Side-chain swaps in a minibinder against a Crp-like protein

The target was a Crp-like helix-turn-helix domain protein from Pseudomonadota.

Target sequence: MPVTLPVAFAHPNQHIEALAAQGVQRRYRRGTLLIQEGETGDTLYIVLQGRLRAFLSDNNGRELTLGLYGPLEYVGEMSLDGGPRSANVEAAEPSICAVVTRATLLAYIAEHPEFALELMARLIRRARLATESARSVALIDVYGRLVRLLNSMAQMPNEQGERALKERLTHQQMAQHLACSREMVSRLLKDLETGGYIAVRERWIWLLKNLPARW

Starting binder sequence: SNWIIKFKKANPADLVLLMLKAVRHFLDFLKTGDKKKIVRDVLKAVRDVAKKNGVTFDEKKFVRSLRKAVDNRDPEKVLDAIFEALGFENKDDQ

The two are predicted to dock like this:
Amino acid sequence: MPVTLPVAFAHPNQHIEALAAQGVQRRYRRGTLLIQEGETGDTLYIVLQGRLRAFLSDNNGRELTLGLYGPLEYVGEMSLDGGPRSANVEAAEPSICAVVTRATLLAYIAEHPEFALELMARLIRRARLATESARSVALIDVYGRLVRLLNSMAQMPNEQGERALKERLTHQQMAQHLACSREMVSRLLKDLETGGYIAVRERWIWLLKNLPARW
Amino acid sequence: SNWIIKFKKANPADLVLLMLKAVRHFLDFLKTGDKKKIVRDVLKAVRDVAKKNGVTFDEKKFVRSLRKAVDNRDPEKVLDAIFEALGFENKDDQ
Repeated sequence: MPVTLPVAFAHPNQHIEALAAQGVQRRYRRGTLLIQEGETGDTLYIVLQGRLRAFLSDNNGRELTLGLYGPLEYVGEMSLDGGPRSANVEAAEPSICAVVTRATLLAYIAEHPEFALELMARLIRRARLATESARSVALIDVYGRLVRLLNSMAQMPNEQGERALKERLTHQQMAQHLACSREMVSRLLKDLETGGYIAVRERWIWLLKNLPARW
Repeated sequence: SNWIIKFKKANPADLVLLMLKAVRHFLDFLKTGDKKKIVRDVLKAVRDVAKKNGVTFDEKKFVRSLRKAVDNRDPEKVLDAIFEALGFENKDDQ
């Protein structure tokens, strides 16, 4: 399951520096846990020196690093709405952070509403990246099912080694077989056609060569 | 573009917190697939911000737009529905 946290968005340092100046500076030794997944918290951490690592842990203690954050980057913004922390965050090396409370951030936004636009752009970018990661995983799962469907419907090859499907299915009908959206079927078929693996001839799908095992 | 003019209907801090909630609920939806939960939770968040800021909105229209965005897994359309409900225009929306 790919989980992508945004690399800290590089944006004009003016606001992040001003906000950091209003925070409380704290020093963290390497390995110190600043944020624990699942806890509540109302603080944002702006890196002034060093580097933070965001990560997930499983029940066996295996870790998956989600991102690294260096100077003038920040973490912890996703729980400022009162929701639980979405990942663990530790100091990957000796670090100094400005610790900014929710109240301080909101007061800053009240005085500098243009910063709200920068934060919203970062949130939109994070949502887009998460959707693309989820779409890629869903495409891989659906792709395997699509390959099996197409191969199950393929007839004996002709003299050129091409195989017509024994039925004509609309993209919606294929989506119903695959338990996915019609748009996803259409995207996958277009990609296969662009790659030269299939062709549509008089509304029939032809398999021109073996479908790749993974897309 | 003059994005700041559009904040006059609601406090900018309230909007940032609402957007954080919406994104968090959307990320949860990507994990769970629970369409009813994201619609319920986002609607509640919008209601709370609208009440705090003295804004009324067409809840039936909002829910229709939100359901469509959720069905398509389109986070920009989720955010567009929120902006439209609170009376803002998305500058990319022609």

All structures and effects on binding described here were computed, and none was measured.

Trial 1 swapped L to V at position 30 of the binder and was level with the starting sequence by the score. L30, in helix 1, had rested against the target's A130, whereas the shorter valine only grazed A130, T131 and A134. That contact apparently counted for little, and the start remained the parent sequence.

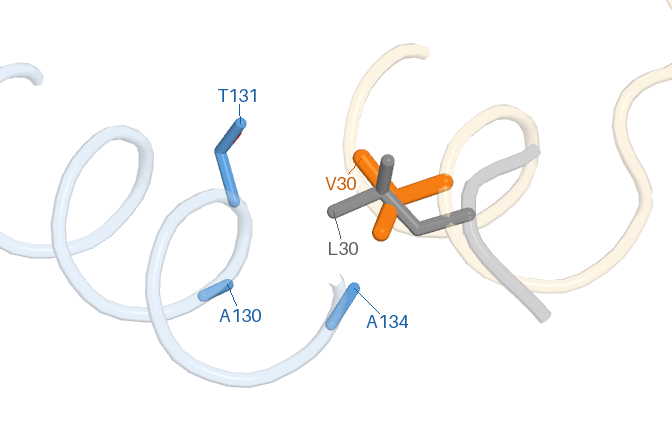
L to V at position 30, with the old side chain gray, the new one orange, and target residues A130, T131 and A134 blue. In every panel, a dashed line is a polar contact in that particular model; the description keeps to bonds found in a majority of the models.

Trial 2 combined L to M at position 15 with K to Q at position 77, and predicted binding was essentially unchanged. In helix 1, methionine met the target's M120 more lightly than leucine had. Position 77, in helix 4, made no lasting target contact with either side chain. Neither swap was kept.

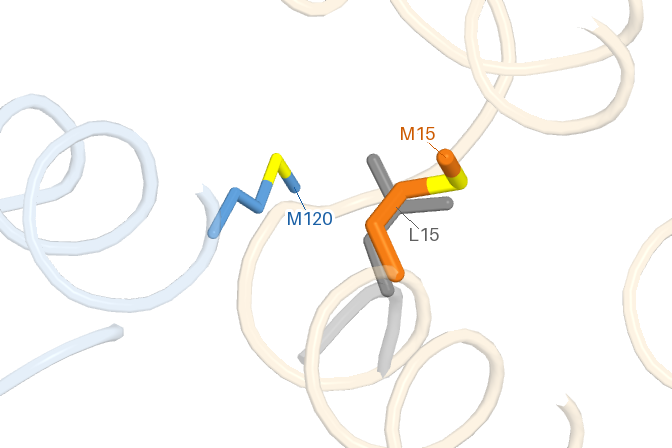
L to M at position 15, beside target M120.

In trial 3, F to V at position 7 and K to Y at position 21 were together computed to be neutral. The binder's loop residue F7 had leaned on target L117 and M120, contacts that valine lost. In helix 1, tyrosine only brushed the target's D81, where lysine had sat closely. The thinner contacts did not explain the tie, and the parent sequence stood.

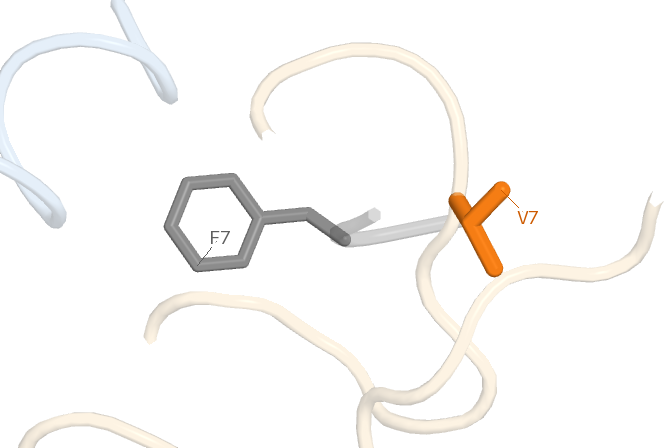
F to V at position 7, with the old binder superposed on the new pose and no target residue near enough to draw.

Trial 4, L to T at position 27, made no appreciable difference by the score and was set aside. This helix 1 leucine had only skimmed target M78 and A130, and threonine kept a faint touch on A130, so there was probably little to lose. Elsewhere, binder V16 picked up target L119, and binder E76 picked up target I124.

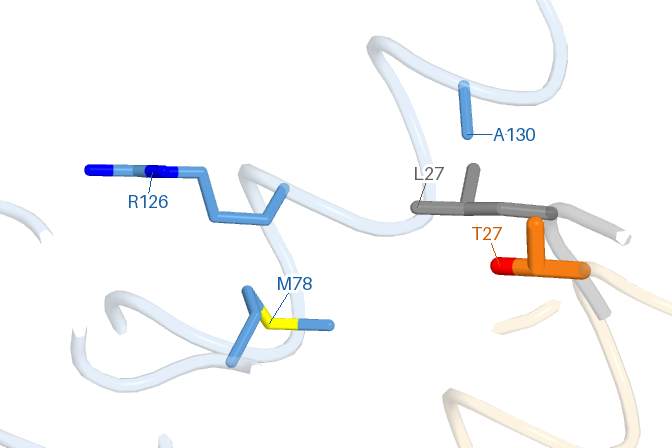
L to T at position 27, with target M78, R126 and A130.

With W to Y at position 3, trial 5 was predicted to bind about as tightly as the parent sequence, which was retained. Both aromatic rings made only glancing contact from this loop to the target's L117, suggesting that neither was an anchor. Binder E76 again reached target I124.

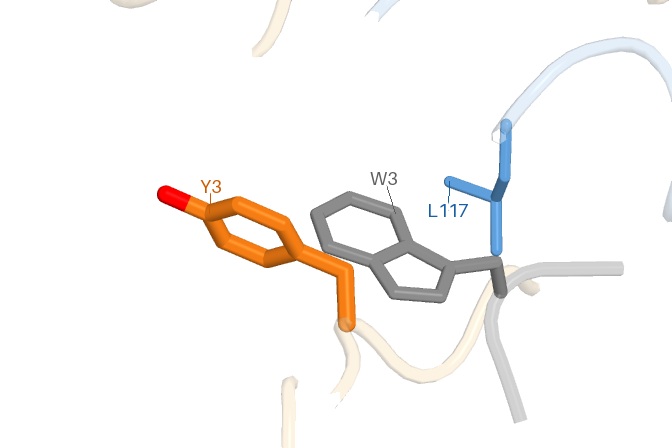
W to Y at position 3 near target L117, with the old binder overlaid on the new pose.

Trial 6 made the swap F to W at position 7, which was computed to be neutral. The larger ring held neither of phenylalanine's contacts with target L117 and M120, while binder E76 gained target I124. As with valine, losing those loop contacts carried no evident cost in this background. F7 stayed.

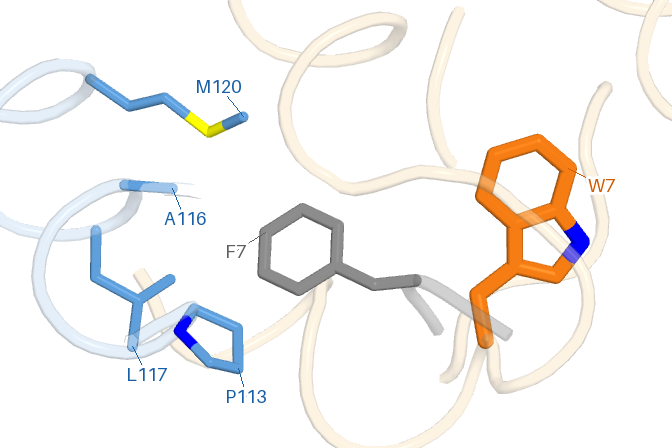
F to W at position 7, with target P113, A116, L117 and M120.

Trial 7, L to H at position 20, tied with the parent sequence by the score. Leucine in helix 1 had lain against target E77, M78 and L123. The more polar histidine kept E77 and L123 but lost M78, and binder L17 gained target L80, perhaps in compensation. The swap was not carried forward.

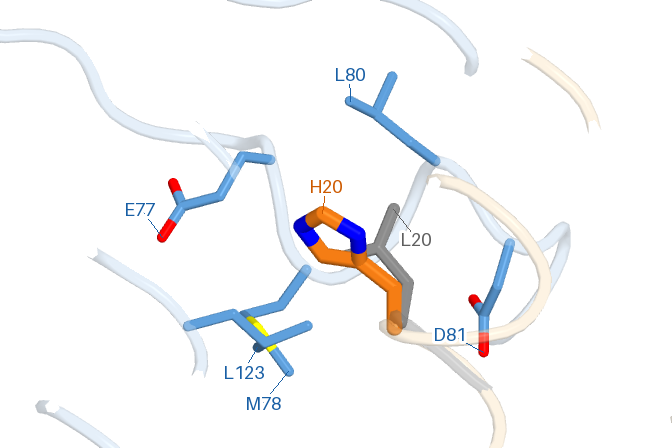
L to H at position 20, among target E77, M78, L80, D81 and L123.

Trial 8 paired L to I at position 20 with K to R at position 21, and the variant was predicted to bind more tightly. Isoleucine kept the hydrophobic contacts from helix 1 to target M78 and L123 and traded E77 for D81. Arginine, like lysine, laid a basic side chain against that acidic D81. Binder P12, L17 and E76 also gained target I109, L80 and I124, respectively. The helix may have seated more snugly, though neither swap could be credited alone. This became the parent sequence.

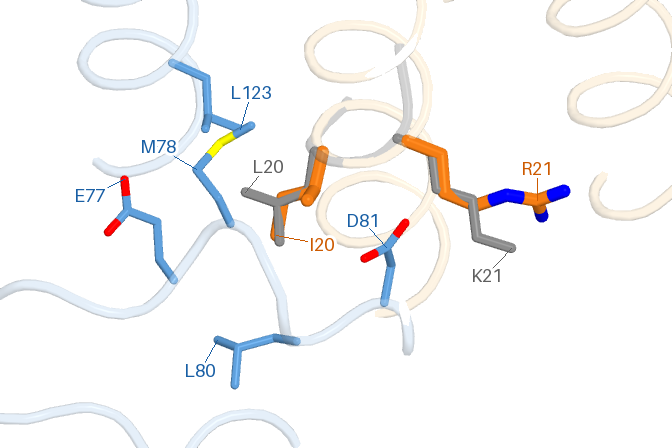
L to I at position 20 and K to R at position 21, with target E77, M78, L80, D81 and L123.

In trial 9, I to V at position 5 left predicted binding about where it was. The loop isoleucine had no persistent partner, while valine settled against the target's L117. That small hydrophobic contact was apparently too little to matter, and I5 was retained.

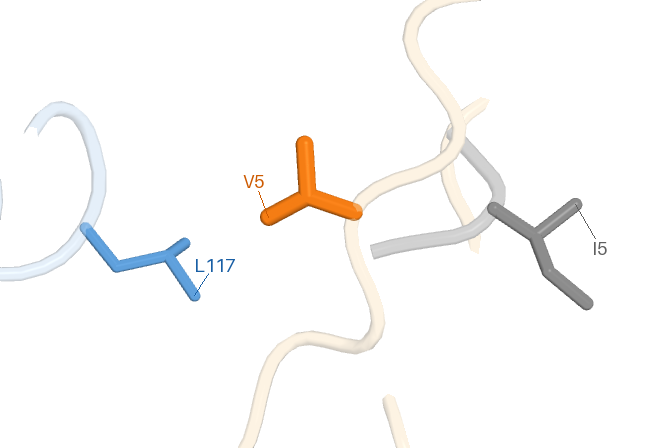
I to V at position 5 near target L117, with the old binder superposed on the new pose.

Trial 10, R to F at position 24, was computed to be unfavorable. From helix 1, arginine had formed a salt bridge with target D81, donated a hydrogen bond to the backbone of M78 and rested on G83. Phenylalanine could make neither polar interaction and merely grazed target M78 and P84. Binder R21 took up a salt bridge with target D81, while binder P12 lost target I109. The site seemed to need the particular interactions of R24, which stayed.

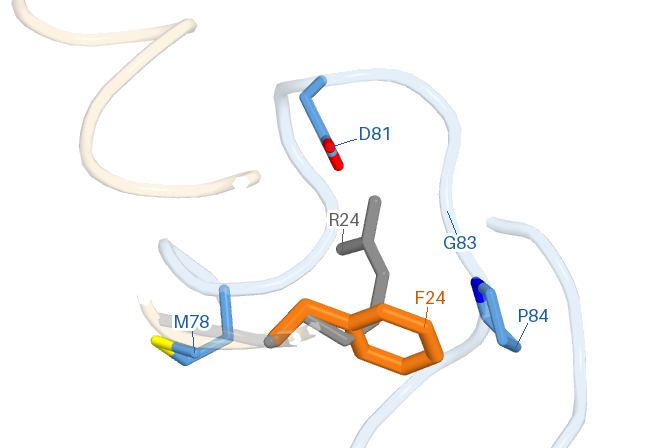
R to F at position 24, with target M78, D81, G83 and P84.

Trial 11 swapped I to L at position 5, and the score hardly distinguished it from the parent sequence. Neither isomer held a stable contact from the loop. Binder L15 gained target M120 as binder P12 lost target I109, possibly an even exchange. The swap was dropped.

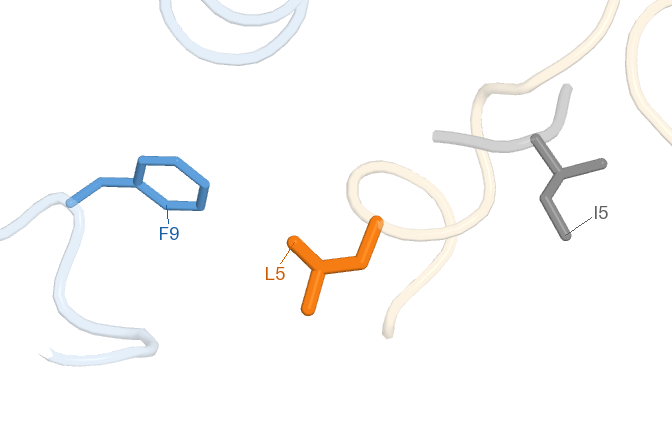
I to L at position 5 with target F9, the old binder overlaid on the new pose.

E to I at position 76, in trial 12, was inferior by the score. The helix 4 glutamate had touched target I124 and formed a salt bridge with R128, whereas isoleucine simply lay against R128. Binder L15 and V16 gained target M120 and L119, but binder P12 and A13 lost target I109 and L106. The missing charge pair was the likeliest cause, and E76 was kept.

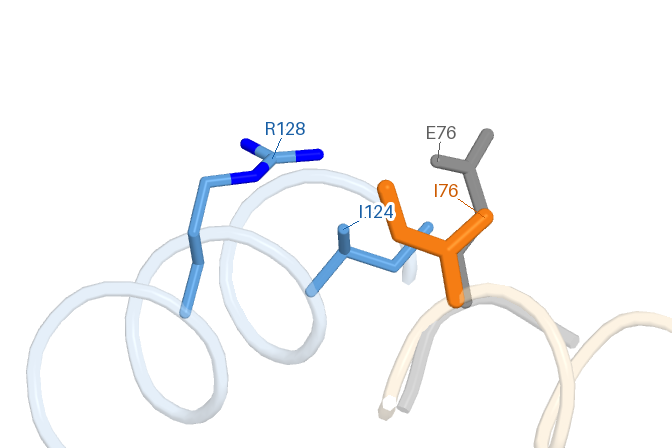
E to I at position 76, beside target I124 and R128.

Trial 13 carried I to L at position 4 and A to Y at position 13, and was predicted to bind more weakly. In the loop, leucine found target E114 and L117 where isoleucine had no regular partner. In helix 1, tyrosine contacted target L106 as alanine had. Binder I20 and E76 added packing against target L80 and R128, and binder P12 lost target I109. These contacts gave no clear explanation, and the swaps could not be judged separately. Both were discarded.

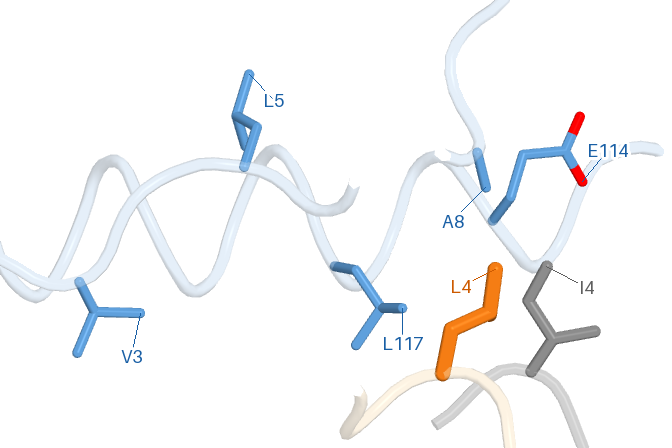
I to L at position 4, with target V3, L5, A8, E114 and L117.

In trial 14, L to D at position 17 was computed to be unfavorable. Leucine in helix 1 had nestled against the target's L80 and L106, and aspartate exchanged both for a salt bridge with target R102. Binder L15 and E76 gained packing against target M120 and R128. Presumably the new ion pair could not repay the lost hydrophobic contact and the cost of drawing a carboxylate out of water. L17 remained.

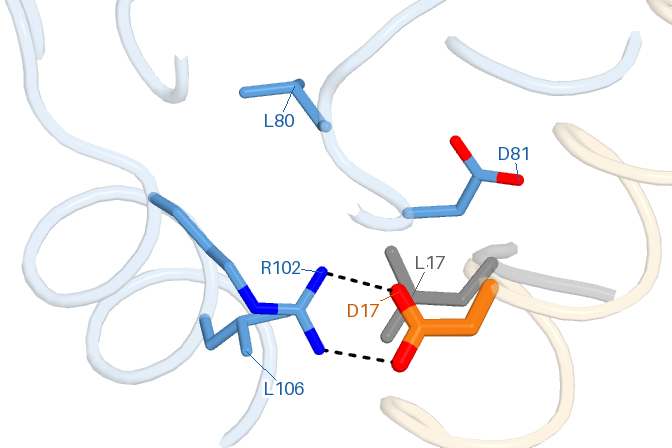
L to D at position 17, with target L80, D81, R102 and L106.

Trial 15 joined V to M at position 23 with L to W at position 79, and came out even by the score. Methionine in helix 1 kept valine's contact with target M78 and extended to R126 and A127. Tryptophan in helix 4 met target I124, as leucine had. Binder P12 and L17 lost target I109 and L80, which may have offset the added reach. The parent sequence was unchanged.

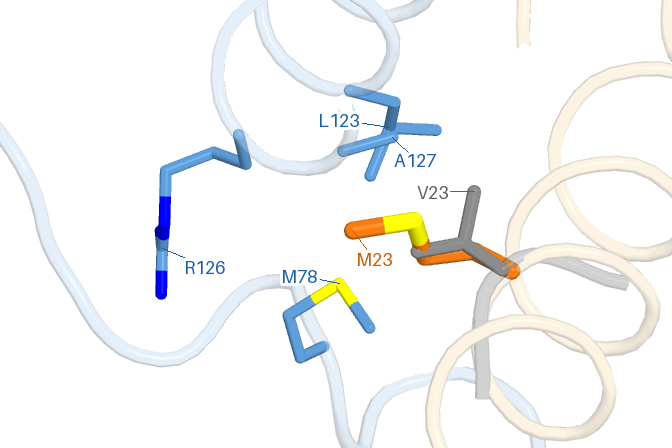
V to M at position 23, with target M78, L123, R126 and A127.

Trial 16, K to D at position 6, was predicted to bind far more tightly. Neither residue held a lasting target contact from this loop, so direct contacts did not explain the gain. Elsewhere, binder I5, V16 and M19 gained target M120, L119 and I124, respectively, while binder L17 and E76 lost target L80 and I124. Reversing the charge may have changed how the binder's N-terminal segment lay along the target. The swap entered the parent sequence.

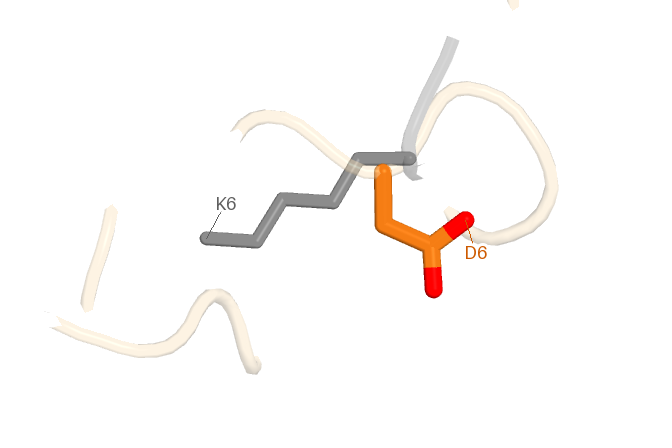
K to D at position 6, with no target residue close enough to draw.

With P to G at position 75, trial 17 was superior by the score. Proline, at the start of helix 4, had pressed against target A127 and T131, whereas glycine made a backbone hydrogen bond to T131. Glycine's flexibility, or the amide hydrogen that proline lacks, plausibly allowed this. Farther away, binder W3 gained a main-chain hydrogen bond with the backbone of target L5. Binder L17 and M19 gained target L80 and L123, and binder V23 lost target L123 and A127. This variant became the parent sequence.

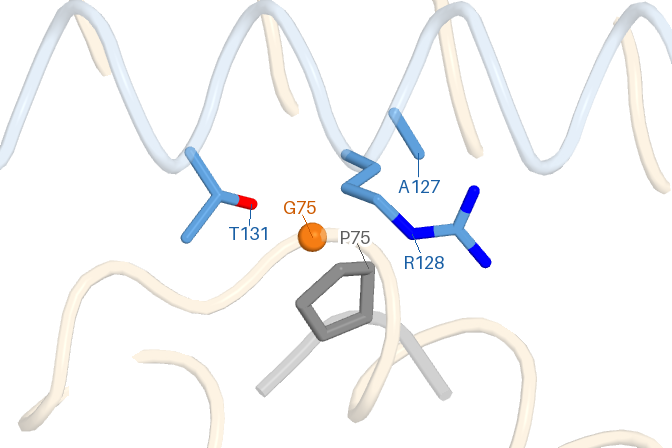
P to G at position 75, with target A127, R128 and T131.

Trial 18, D to A at position 6, was computed to be strongly unfavorable and was not kept. In this parent sequence the loop aspartate lay against the target's P2, a contact alanine lost. The backbone hydrogen bonds from binder W3 to target L5 and from binder I5 to target V3 went too, as did the packing of binder I5 against target L5. Since lysine and alanine each fared far worse than aspartate, simply lacking a positive charge was probably insufficient. Aspartate itself seemed to favor pairing of the two N-terminal segments.

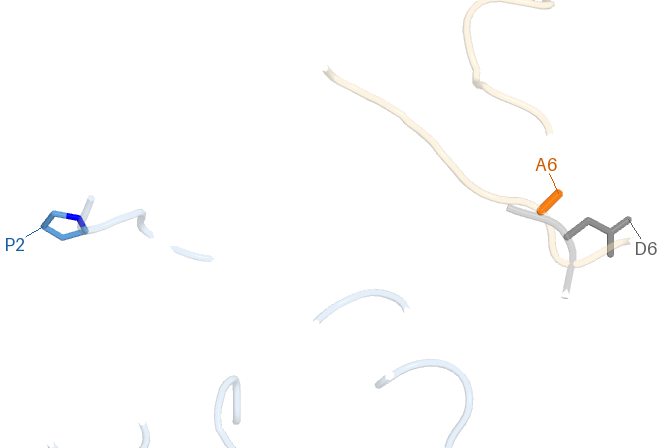
D to A at position 6, beside target P2.

The best design overall was that of trial 17, carrying K to D at position 6, L to I at position 20, K to R at position 21 and P to G at position 75. It was predicted to bind far more tightly than the start, and its interface was modelled with confidence.

Final binder sequence: SNWIIDFKKANPADLVLLMIRAVRHFLDFLKTGDKKKIVRDVLKAVRDVAKKNGVTFDEKKFVRSLRKAVDNRDGEKVLDAIFEALGFENKDDQ

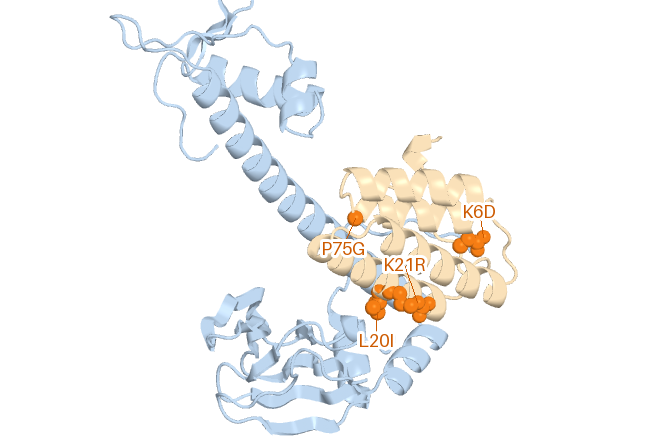
The final complex, with the target pale blue, the binder pale orange and side chains that differ from the start as orange spheres.

The predictions favored a binder with a hydrophobic center and specific polar contacts around it. In the final model, binder L15, V16, L17, M19, I20 and V23 from helix 1, with L79 and F83 from helix 4, covered the target surface around M78, L80, M120, L123 and I124. Leucine was preferred to aspartate at position 17, and I20 with R21 was favored as a pair. The preferred polar contacts came from arginine at position 24, facing target D81, glutamate at position 76, facing target R128, and glycine at position 75, offering its backbone to target T131. The largest preference was for aspartate at position 6, in a segment that paired its backbone with target V3 and L5.

The predictions argued against lysine or alanine at position 6, against the hydrophobic replacements tried for binder R24 and E76, and against an acid at position 17, even one that formed a salt bridge. The single swaps tried at binder positions 3, 5, 7, 27 and 30 were tolerated without benefit, although those at 3, 5 and 7 preceded D6 and might matter more with the N-terminal segments paired.